Shaping an antibody against 3-dehydroquinate dehydratase

The target, a bacterial 3-dehydroquinate dehydratase: MAKFLLLNGPNLNLLGTREPQIYGSQTLAQICDTLREQAKAHGHVLEDFQSNAEHELVERVHRASREGIDFILINPGAFTHTSIALRDALLGVAIPFIEVHLSNVHAREPFRHKSYLSDVARGVIMGLGPKGYALALDAAIHLTQKN

The starting antibody Fv: VH: QVQLVQSGAEVKKPGSSVKVSCKASGGIFLIYTISWVRQAPGQGLEWMGWIDVFFKKTNYAQKFQGRVIITADESSNTAYMELNSLKSEDTAVYYCAKIKEEEAEGSDGMILVGMDIWGQGTMVTVSS VL: DIVLTQTPLSLPVSLGDQASISCRSSQSLLYSKGNNSLHWYLQKPGQSPKLLIYKASNRDSGVPDRFSGSGSGTDFTLKISRVEAEDLGVYFCSQNLHNSVYTFGAGTKLELK

Computed backbone of the complex, before any changes:
């Protein structure tokens, strides 16, 4: 049994509420509920946390070490492009993580092309919408298995 | 390369039910949306419904609401379509198809577009 | 439900001809700037349908460039610049504008004269 932590950065609490008529715009709660069921189906536990506050994400990363979190999935939102603090927190606890983005950030504004996390992430998944989280969890389950 | 392989032909009596299977290989079934489309002999295409495998969300054509049940089994990479209370008018080839998804412009969501991978079809004959 | 009307229902051609197939929708299929929820399929005799064009004008992977789609709103056209024998079959348009509820046109049979 592995313990996973899903972290979501700023504004991700608004998923599915801004354009509810577009198929594939699930709320963050719906995404997290489905991911918990996916983890449970494989004999694992997933916890989730979302904050618009950088320090709350940093502190949640610190607590992950004491809680025995084996792997982190993180969609950092805008902190992808700005947060050395979140980068250093992830490095400091030395828990492997996958960086997730719903959109392909390289097809967007140039200021979204730089990530402070990607070079130290175990992997990056982007451009696949909410189902990107499902793929990230599947990969994390595979990567935590002993062969 | 994604492939969808369907169960074999079936002959059924009126009032019974049929359950057609659609097994996916060569891809990632967990993230698929699987659609079911039928075609009566000499006729056009008729959409029946789809299932989003990960979110377990279904959408059915109004004509089939209450008679069709679409399900997915993630452990076997298989989608199913069950049609109840069969009539002779239900005689058709039944197709499963994977729906192509694209990023919604200016949104964090995806949109469904065309059906890009099709199964081989399953003939269901309803006769007395 | 959105009704799609295809014309003609039968289109006799000679190999090498240009062919043009129309699809008219009972409602506008425009859902965002420049994006229409209209798709085209070819079903060859004895085969499953194959996606040709999605979102009115985008060719699916592996579809030859002699196929092109155009139109917006309610009127759409599929063109074949030079018909080949492998292009014979029934062409269907399809839409999924509202809540991804799909409907299909009745089909256009492309056949030799």
């Amino acid at each position: 049994m592995a313990k996973f932590l899903l972290l979501n950065g700023p504004n991700l609490n608004l998923l599915g509420t801004r354009e509810p008529q577009i198929y594939g715009s699930q709320t963050l709660a719906q995404i997290c509920d489905t991911l918990r069921e996916q983890a449970k189906a494989h004999g694992h536990v997933l916890e989730d946390f979302q904050s618009n506050a950088e320090h709350e994400l940093v502190e949640r990363v610190h607590r992950a070490s004491r809680e025995g979190i084996d792997f982190i999935l993180i969609n950092p939102g805008a902190f992808t492009h700005t947060s050395i603090a979140l980068r250093d927190a992830l490095l400091g606890v030395a828990i492997p993580f996958i960086e997730v983005h719903l959109s392909n950030v390289h097809a967007r504004e140039p200021f979204r092309h730089k990530s402070y996390l990607s070079d130290v992430a175990r992997g990056v998944i982007m451009g696949l919408g909410p189902k990107g989280y499902a793929l990230a969890l599947d990969a994390a389950i595979h990567l935590t298995q002993k062969n | 390369q994604v492939q969808l392989v369907q169960s074999g032909a079936e002959v059924k009596k009126p009032g019974s039910s049929v359950k057609v299977s659609c097994k996916a290989s060569g891809g990632i079934f967990l993230i698929y949306t699987i659609s079911w489309v039928r075609q009566a002999p000499g006729q056009g295409l008729e959409w029946m419904g789809w299932i989003d495998v990960f979110f377990k969300k279904t959408n059915y054509a109004q004509k089939f609401q209450g008679r069709v049940i679409i399900t997915a089994d993630e452990s076997s990479n298989t989608a199913y379509m069950e049609l109840n209370s069969l009539k002779s008018e239900d005689t058709a080839v039944y197709y499963c198809a994977k729906i192509k998804e694209e990023e919604a412009e200016g949104s964090d969501g995806m949109i469904l577009v065309g059906m890009d991978i099709w199964g081989q079809g399953t003939m269901v004959t309803v006769s007395s | 439900d959105i009704v799609l009307t295809q014309t003609p229902l039968s289109l006799p051609v000679s190999l090498g001809d240009q062919a043009s197939i129309s699809c008219r929708s009972s409602q506008s299929l425009l859902y965002s700037k420049g994006n229409n929820s209209l798709h085209w399929y070819l079903q060859k005799p004895g085969q499953s349908p194959k996606l040709l064009i999605y979102k009115a004008s985008n060719r699916d992977s592996g579809v030859p460039d002699r196929f092109s789609g155009s139109g917006s709103g309610t009127d759409f056209t599929l063109k074949i610049s030079r018909v080949e024998a492998e292009d014979l079959g029934v062409y269907f348009c399809s839409q999924n504008l509202h809540n991804s509820v799909y409907t299909f046109g009745a089909g256009t049979k492309l056949e030799l004269k």

The site spans two helical stretches, Gln30 to Gln38 and Pro130 to Asp138, and the neighbouring surface around Arg18, Tyr23 and Ser103. At the start, H:Phe54 and H:Phe55 lie against the helices, H:Asp52 and H:Glu101 form salt bridges with Lys131, and CDR-H3 reaches across to Arg18. H: and L: mark the antibody's heavy and light chains, each numbered sequentially; unprefixed residues belong to the target. All structures and binding outcomes here are computed, and none has been measured.

Problem. Step 1 makes H:I28L/H:F54Y/H:E103F. H:Ile28 touches Leu135, H:Phe54 rests on Thr34, Leu35, Gln38 and Ala134, and H:Glu103 hydrogen-bonds to the Asn104 backbone. How does the variant compare with the start?

Solution. It outperforms the start in silico and becomes the best design so far. H:Tyr54 hydrogen-bonds to Gln38 and H:Phe103 lies against Ser103, while H:Leu28 has no lasting contact and H:Thr33 loses its hydrogen bond to Lys131. The new hydroxyl or the added ring may outweigh these losses, but their effects cannot be separated.

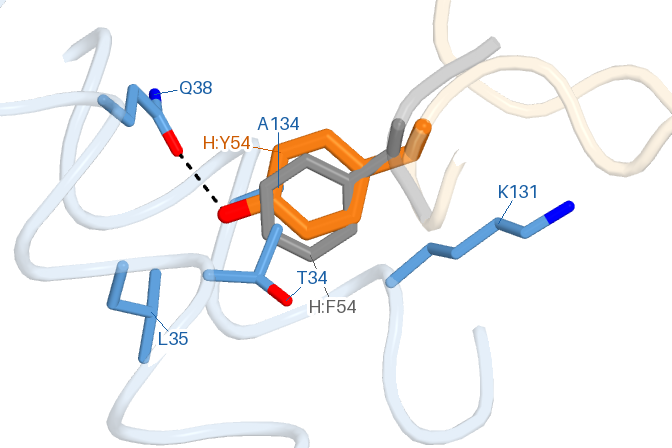
H:F54Y beside Thr34, Gln38 and Lys131, with the old side chain gray, the new one orange and target residues blue. The close-ups each come from a single predicted structure, whose polar contacts are dashed; the description keeps to bonds found in a majority of the models.

Problem. Step 2 tries H:Y32D/H:F55G/H:D108Y. H:Tyr32 grazes Lys131, H:Phe55 nestles among Gln26, Ile31, Thr34, Pro130 and Lys131, and H:Asp108 touches Leu15 and pairs with Arg18. What happens to binding?

Solution. Computed binding goes down sharply, and the mutations are dropped. H:Gly55 loses the ring's contacts, H:Tyr108 only brushes Leu15 and Leu102, and H:Asp32 stays marginal. Removing both a large nonpolar surface and a salt bridge probably explains the fall.

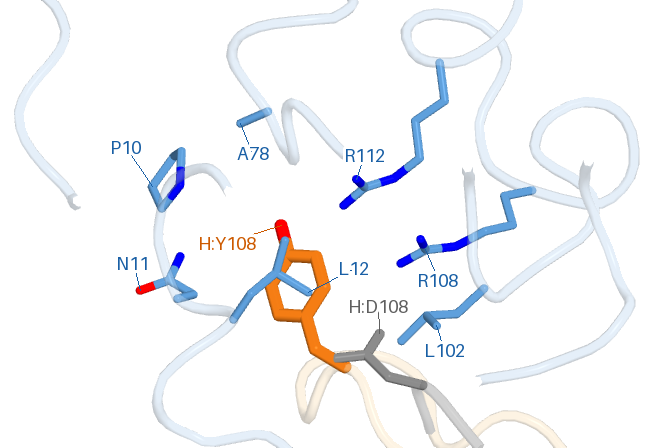
H:D108Y with Leu12, Leu102 and Arg108.

Problem. In step 3, H:E101D/H:I111L/L:L97Y alters the H:Glu101 bridge to Lys131, the H:Ile111 contact with Ile22 and the faint L:Leu97 contact with Gln21. What is the net effect?

Solution. The set is predicted to be neutral and is not kept. The shorter H:Asp101 no longer reaches Lys131, while the other replacements preserve their contacts. This bridge may be dispensable, perhaps because H:Asp52 also pairs with the lysine.

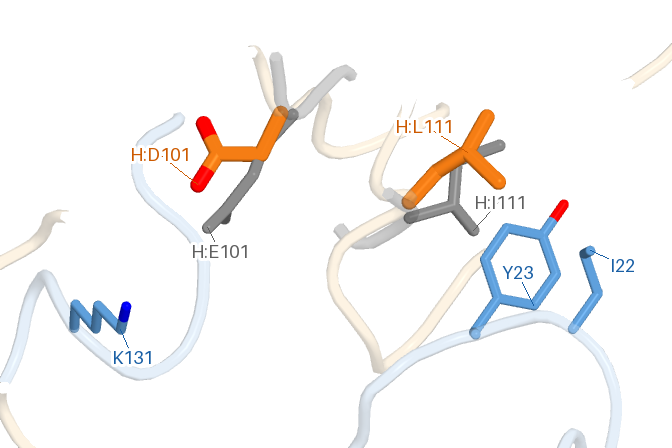
H:I111L and H:E101D with Ile22, Tyr23 and Lys131.

Problem. Step 4 is H:Y54F/H:F55L/L:L97G. H:Tyr54 hydrogen-bonds to Gln38, H:Phe55 lies between the helices, and L:Leu97 grazes Gln21. How does the complex respond?

Solution. The mutations are predicted to destabilize it greatly and are discarded. H:Phe54 stays on the helices without the Gln38 bond, L:Gly97 makes no steady contact, and H:Leu55 retains only Gln26. Leucine is hydrophobic too, but probably lacks the reach and flat face this spot needs.

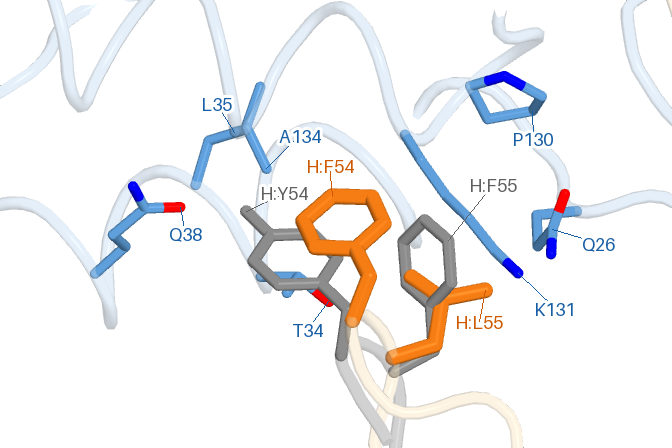
H:Y54F and H:F55L with Gln26, Thr34, Pro130 and Lys131.

Problem. Step 5 tests H:Y54F/H:K57D/H:G106A. H:Tyr54 holds Gln38, H:Lys57 has no regular partner, and H:Gly106 skims Glu19. Which way does binding move?

Solution. Computed binding holds about level, so the step 1 design stays. The tyrosine's hydrogen bond disappears, but H:Asp57 bonds to Gln26, the H:Ala106 backbone bonds to Arg18, and H:Glu105 pairs with Arg108. Either these compensate or the hydroxyl matters little.

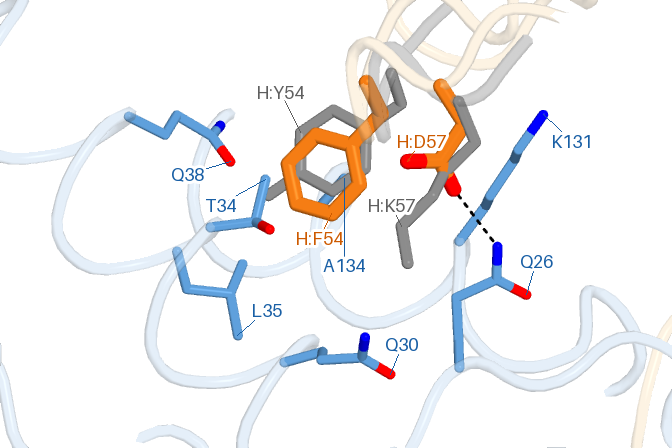
H:Y54F and H:K57D with Gln26, Thr34 and Gln38.

Problem. Step 6 introduces H:Y32L/H:Y54F/H:G109K. H:Tyr32 and H:Gly109 only brush Lys131 and Tyr23, respectively, and H:Tyr54 bonds to Gln38. What follows?

Solution. The variant underperforms badly in silico and is set aside. The antibody shifts, H:Phe54 loses Gln38, and H:Leu32 remains peripheral. H:Lys109 lands near Arg18, and repulsion between these positive charges may outweigh the new H:Asp108 bonds to Ser103 and Arg108.

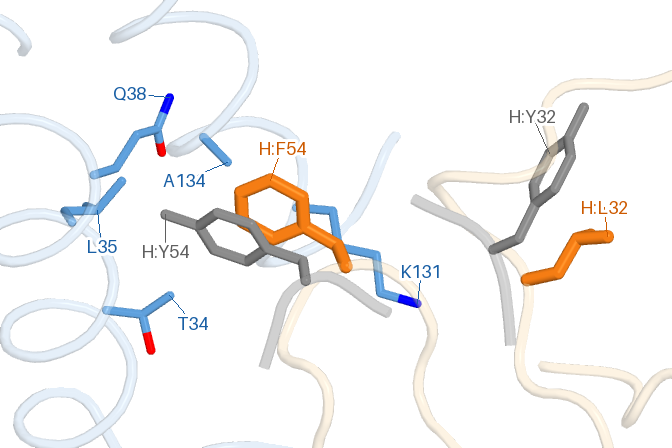
H:Y54F and H:Y32L with Thr34, Gln38 and Lys131.

Problem. Step 7 combines H:Y54F/H:F103E/H:G106E, where H:Tyr54 bonds to Gln38, H:Phe103 rests on Ser103 and H:Gly106 grazes Glu19. How does it fare?

Solution. The combination is predicted to be deleterious and is left behind. H:Phe54 loses Gln38 and Lys131, H:Glu103 regains the Asn104 backbone, and H:Glu106 finds no partner. Since H:Y54F was tolerated in step 5, the likelier costs are losing the ring at H:103 or adding an acid near Glu19.

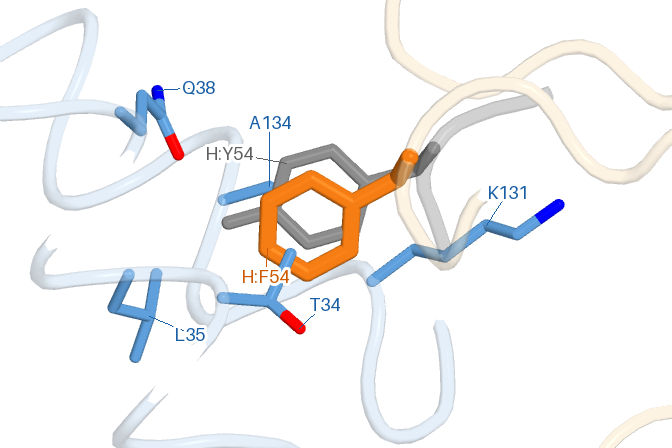
H:Y54F with Thr34, Leu35, Gln38 and Ala134.

Problem. Step 8 makes H:F55L/H:F103Y/H:G106A. The old residues touch the helices, Ser103 and, faintly, Glu19, in that order. What does the prediction say?

Solution. The set is predicted to be severely damaging and is dropped. No reliable binding pose emerges, so there are no new contacts to read. Steps 2 and 4 cast suspicion on losing H:Phe55, though H:Tyr103 could contribute.

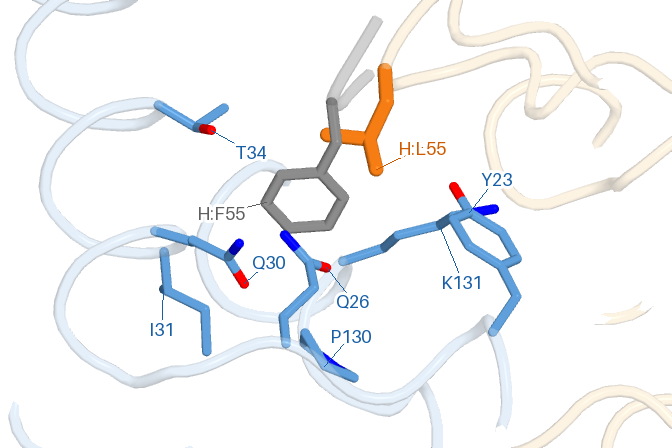
H:F55L with Gln26, Ile31, Pro130 and Lys131.

Problem. Step 9 is H:I31E/H:Y32F/H:F103Y. H:Ile31 lies against Lys131 and Leu135 and bonds to the lysine through its backbone; H:Tyr32 grazes Lys131, and H:Phe103 touches Ser103. What is the result?

Solution. Computed binding goes down steeply, and nothing is retained. The model again cannot place the antibody with confidence. A carboxylate would be a poor neighbour for nonpolar Leu135, but H:Tyr103, shared with step 8, is also suspect.

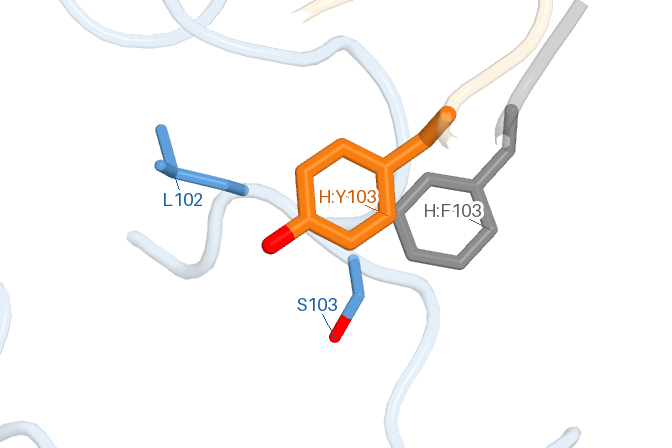
H:F103Y with Leu102 and Ser103.

Problem. Step 10 applies H:D108N/H:I111Y. H:Asp108 touches Leu15 and pairs with Arg18, and H:Ile111 rests on Ile22. What do a neutral amide and a larger side chain do here?

Solution. They are predicted to be tolerated, without gain, and are not adopted. H:Asn108 gives up the salt bridge but lies against Leu15 and Leu102; H:Tyr111 keeps Ile22, which H:Ala104 now touches too. The Arg18 bridge appears replaceable, which points further toward H:F55G in step 2.

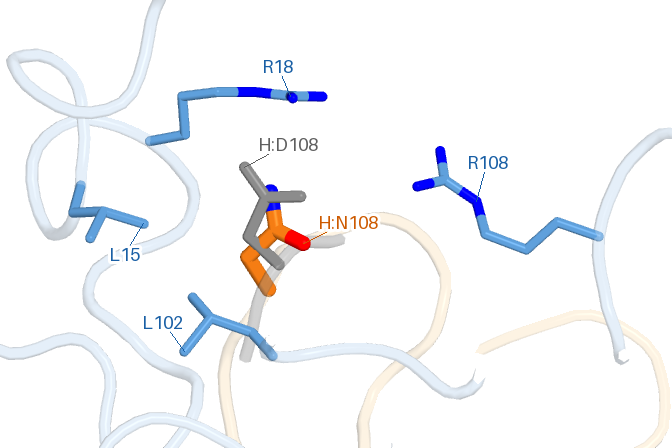
H:D108N with Leu15, Arg18 and Leu102.

Problem. Step 11 tries H:L30N/L:Y31S/L:S32H. H:Leu30 skims Ala134 and Leu135, and neither light-chain residue has a steady partner. Does binding change?

Solution. The effect is predicted to be neutral, leaving the step 1 design in place. H:Asn30 only brushes Asp138, and both light-chain replacements stay uninvolved, consistent with peripheral positions. A new salt bridge from L:Lys33 to Glu19 brings no evident net gain.

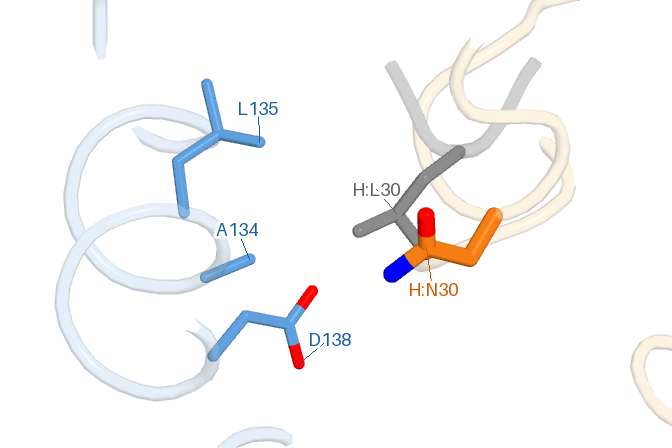
H:L30N with Ala134, Leu135 and Asp138.

Problem. Step 12 makes H:Y32L/H:S107T/H:G109R. The old residues lightly touch Lys131, Glu19 and Tyr23, respectively. What becomes of the complex?

Solution. The mutations are predicted to stabilize it, giving a new best design so far. The antibody shifts, and H:Arg109 lies along Tyr23 and forms a salt bridge with Glu19. H:Phe103 gains Gly127, while H:Leu32 and H:Thr107 make only light contact. Charge alone cannot explain this, given the lysine in step 6. Arginine's longer reach and flat guanidinium may suit the spot better, though the accompanying mutations also differ.

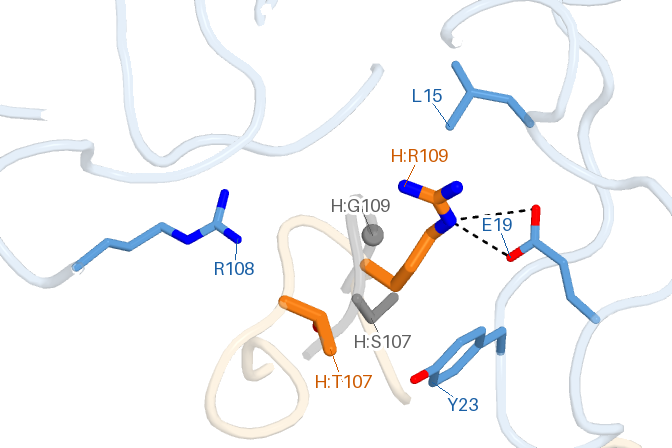
H:G109R and H:S107T with Glu19, Tyr23 and Arg108.

Problem. Step 13 adds H:L30V/H:Y54F/H:F103I to that design. H:Leu30 grazes Lys131 and Ala134, H:Tyr54 bonds to Gln38, and H:Phe103 now covers Leu102, Ser103, Gly127 and Gly129. How does it compare?

Solution. It underperforms by a wide margin in silico and is discarded. H:Val30 loses contact, H:Phe54 trades Gln38 for Leu35, and H:Ile103 keeps only Gly127. A branched side chain probably cannot cover this glycine-rich surface as a flat ring does.

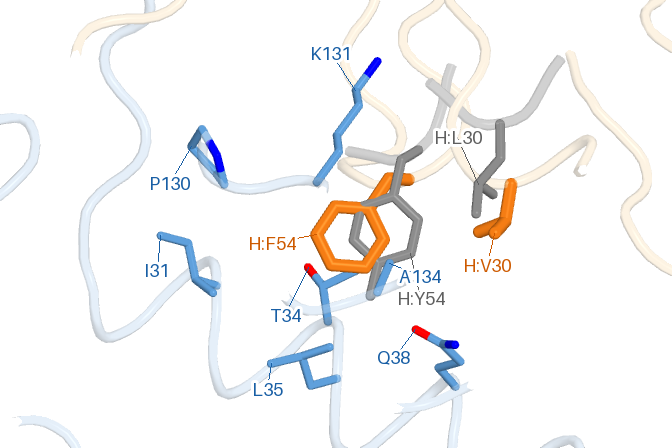
H:Y54F and H:L30V with Thr34, Gln38, Lys131 and Ala134.

Problem. Step 14 makes H:Y54F/H:V113L. H:Tyr54 sits on the helices, bonded to Gln38, and H:Val113 has no regular target contact. What is the outcome?

Solution. The pair is predicted to be advantageous and is carried forward. The pose shifts: H:Phe54 reaches Ile31 and bonds through its backbone to Thr34, H:Leu28 gains Ala134 and Asp138, and H:Leu30 gains Thr34, although H:Phe103 leaves Ser103 and Gly127. H:Leu113 still has no steady contact, so any effect is presumably indirect. Given the mixed history of H:Y54F, the benefit of reseating on the helices probably depends on context.

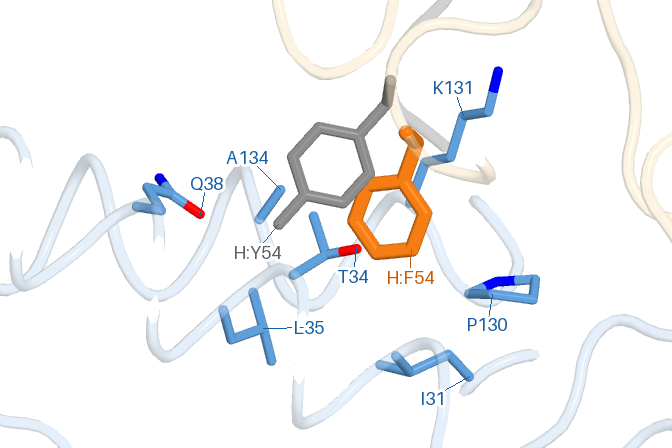
H:Y54F with Ile31, Thr34, Lys131 and Ala134.

The step 14 design is the best overall and far outperforms the start in silico, with a confidently modelled interface. It carries H:I28L/H:Y32L/H:E103F/H:S107T/H:G109R/H:V113L, with H:54 back to phenylalanine.

Its sequence: VH: QVQLVQSGAEVKKPGSSVKVSCKASGGLFLILTISWVRQAPGQGLEWMGWIDVFFKKTNYAQKFQGRVIITADESSNTAYMELNSLKSEDTAVYYCAKIKEEFAEGTDRMILLGMDIWGQGTMVTVSS VL: DIVLTQTPLSLPVSLGDQASISCRSSQSLLYSKGNNSLHWYLQKPGQSPKLLIYKASNRDSGVPDRFSGSGSGTDFTLKISRVEAEDLGVYFCSQNLHNSVYTFGAGTKLELK

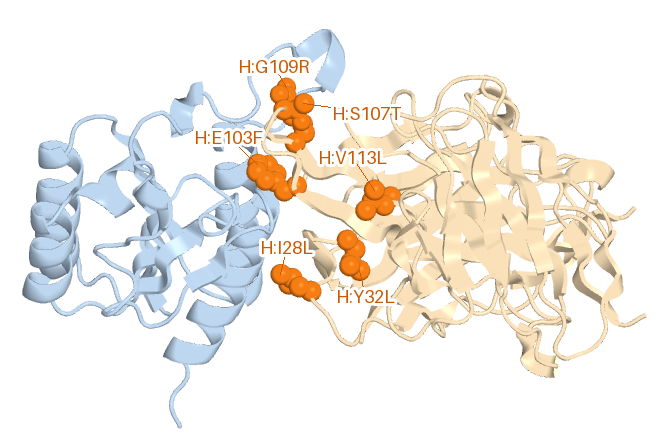
The whole final complex, with the target pale blue, the antibody pale orange and side chains that differ from the start as orange spheres.

What does this target want? The predictions favor nonpolar cover over the helices: phenylalanine at H:55 against Ile31 and Pro130, phenylalanine or tyrosine at H:54, and aliphatic side chains at H:28 and H:31 against Leu135. Lys131 is held by H:Asp52, H:Glu101, H:Thr33 and the H:Ile31 backbone, though the H:Glu101 bridge seems expendable.

In CDR-H3, they favor phenylalanine at H:103, over Leu102, Gly129 and Pro130, and arginine at H:109, which ends up against Tyr23, hydrogen-bonding to the backbone of Gly16, Arg18, Tyr23 and Gly24. H:111 and the tested light-chain positions appear permissive. The predictions argue against shrinking H:Phe55, replacing H:Phe103, or placing glutamate at H:31 or lysine at H:109, with the caution that each was tried only alongside other mutations.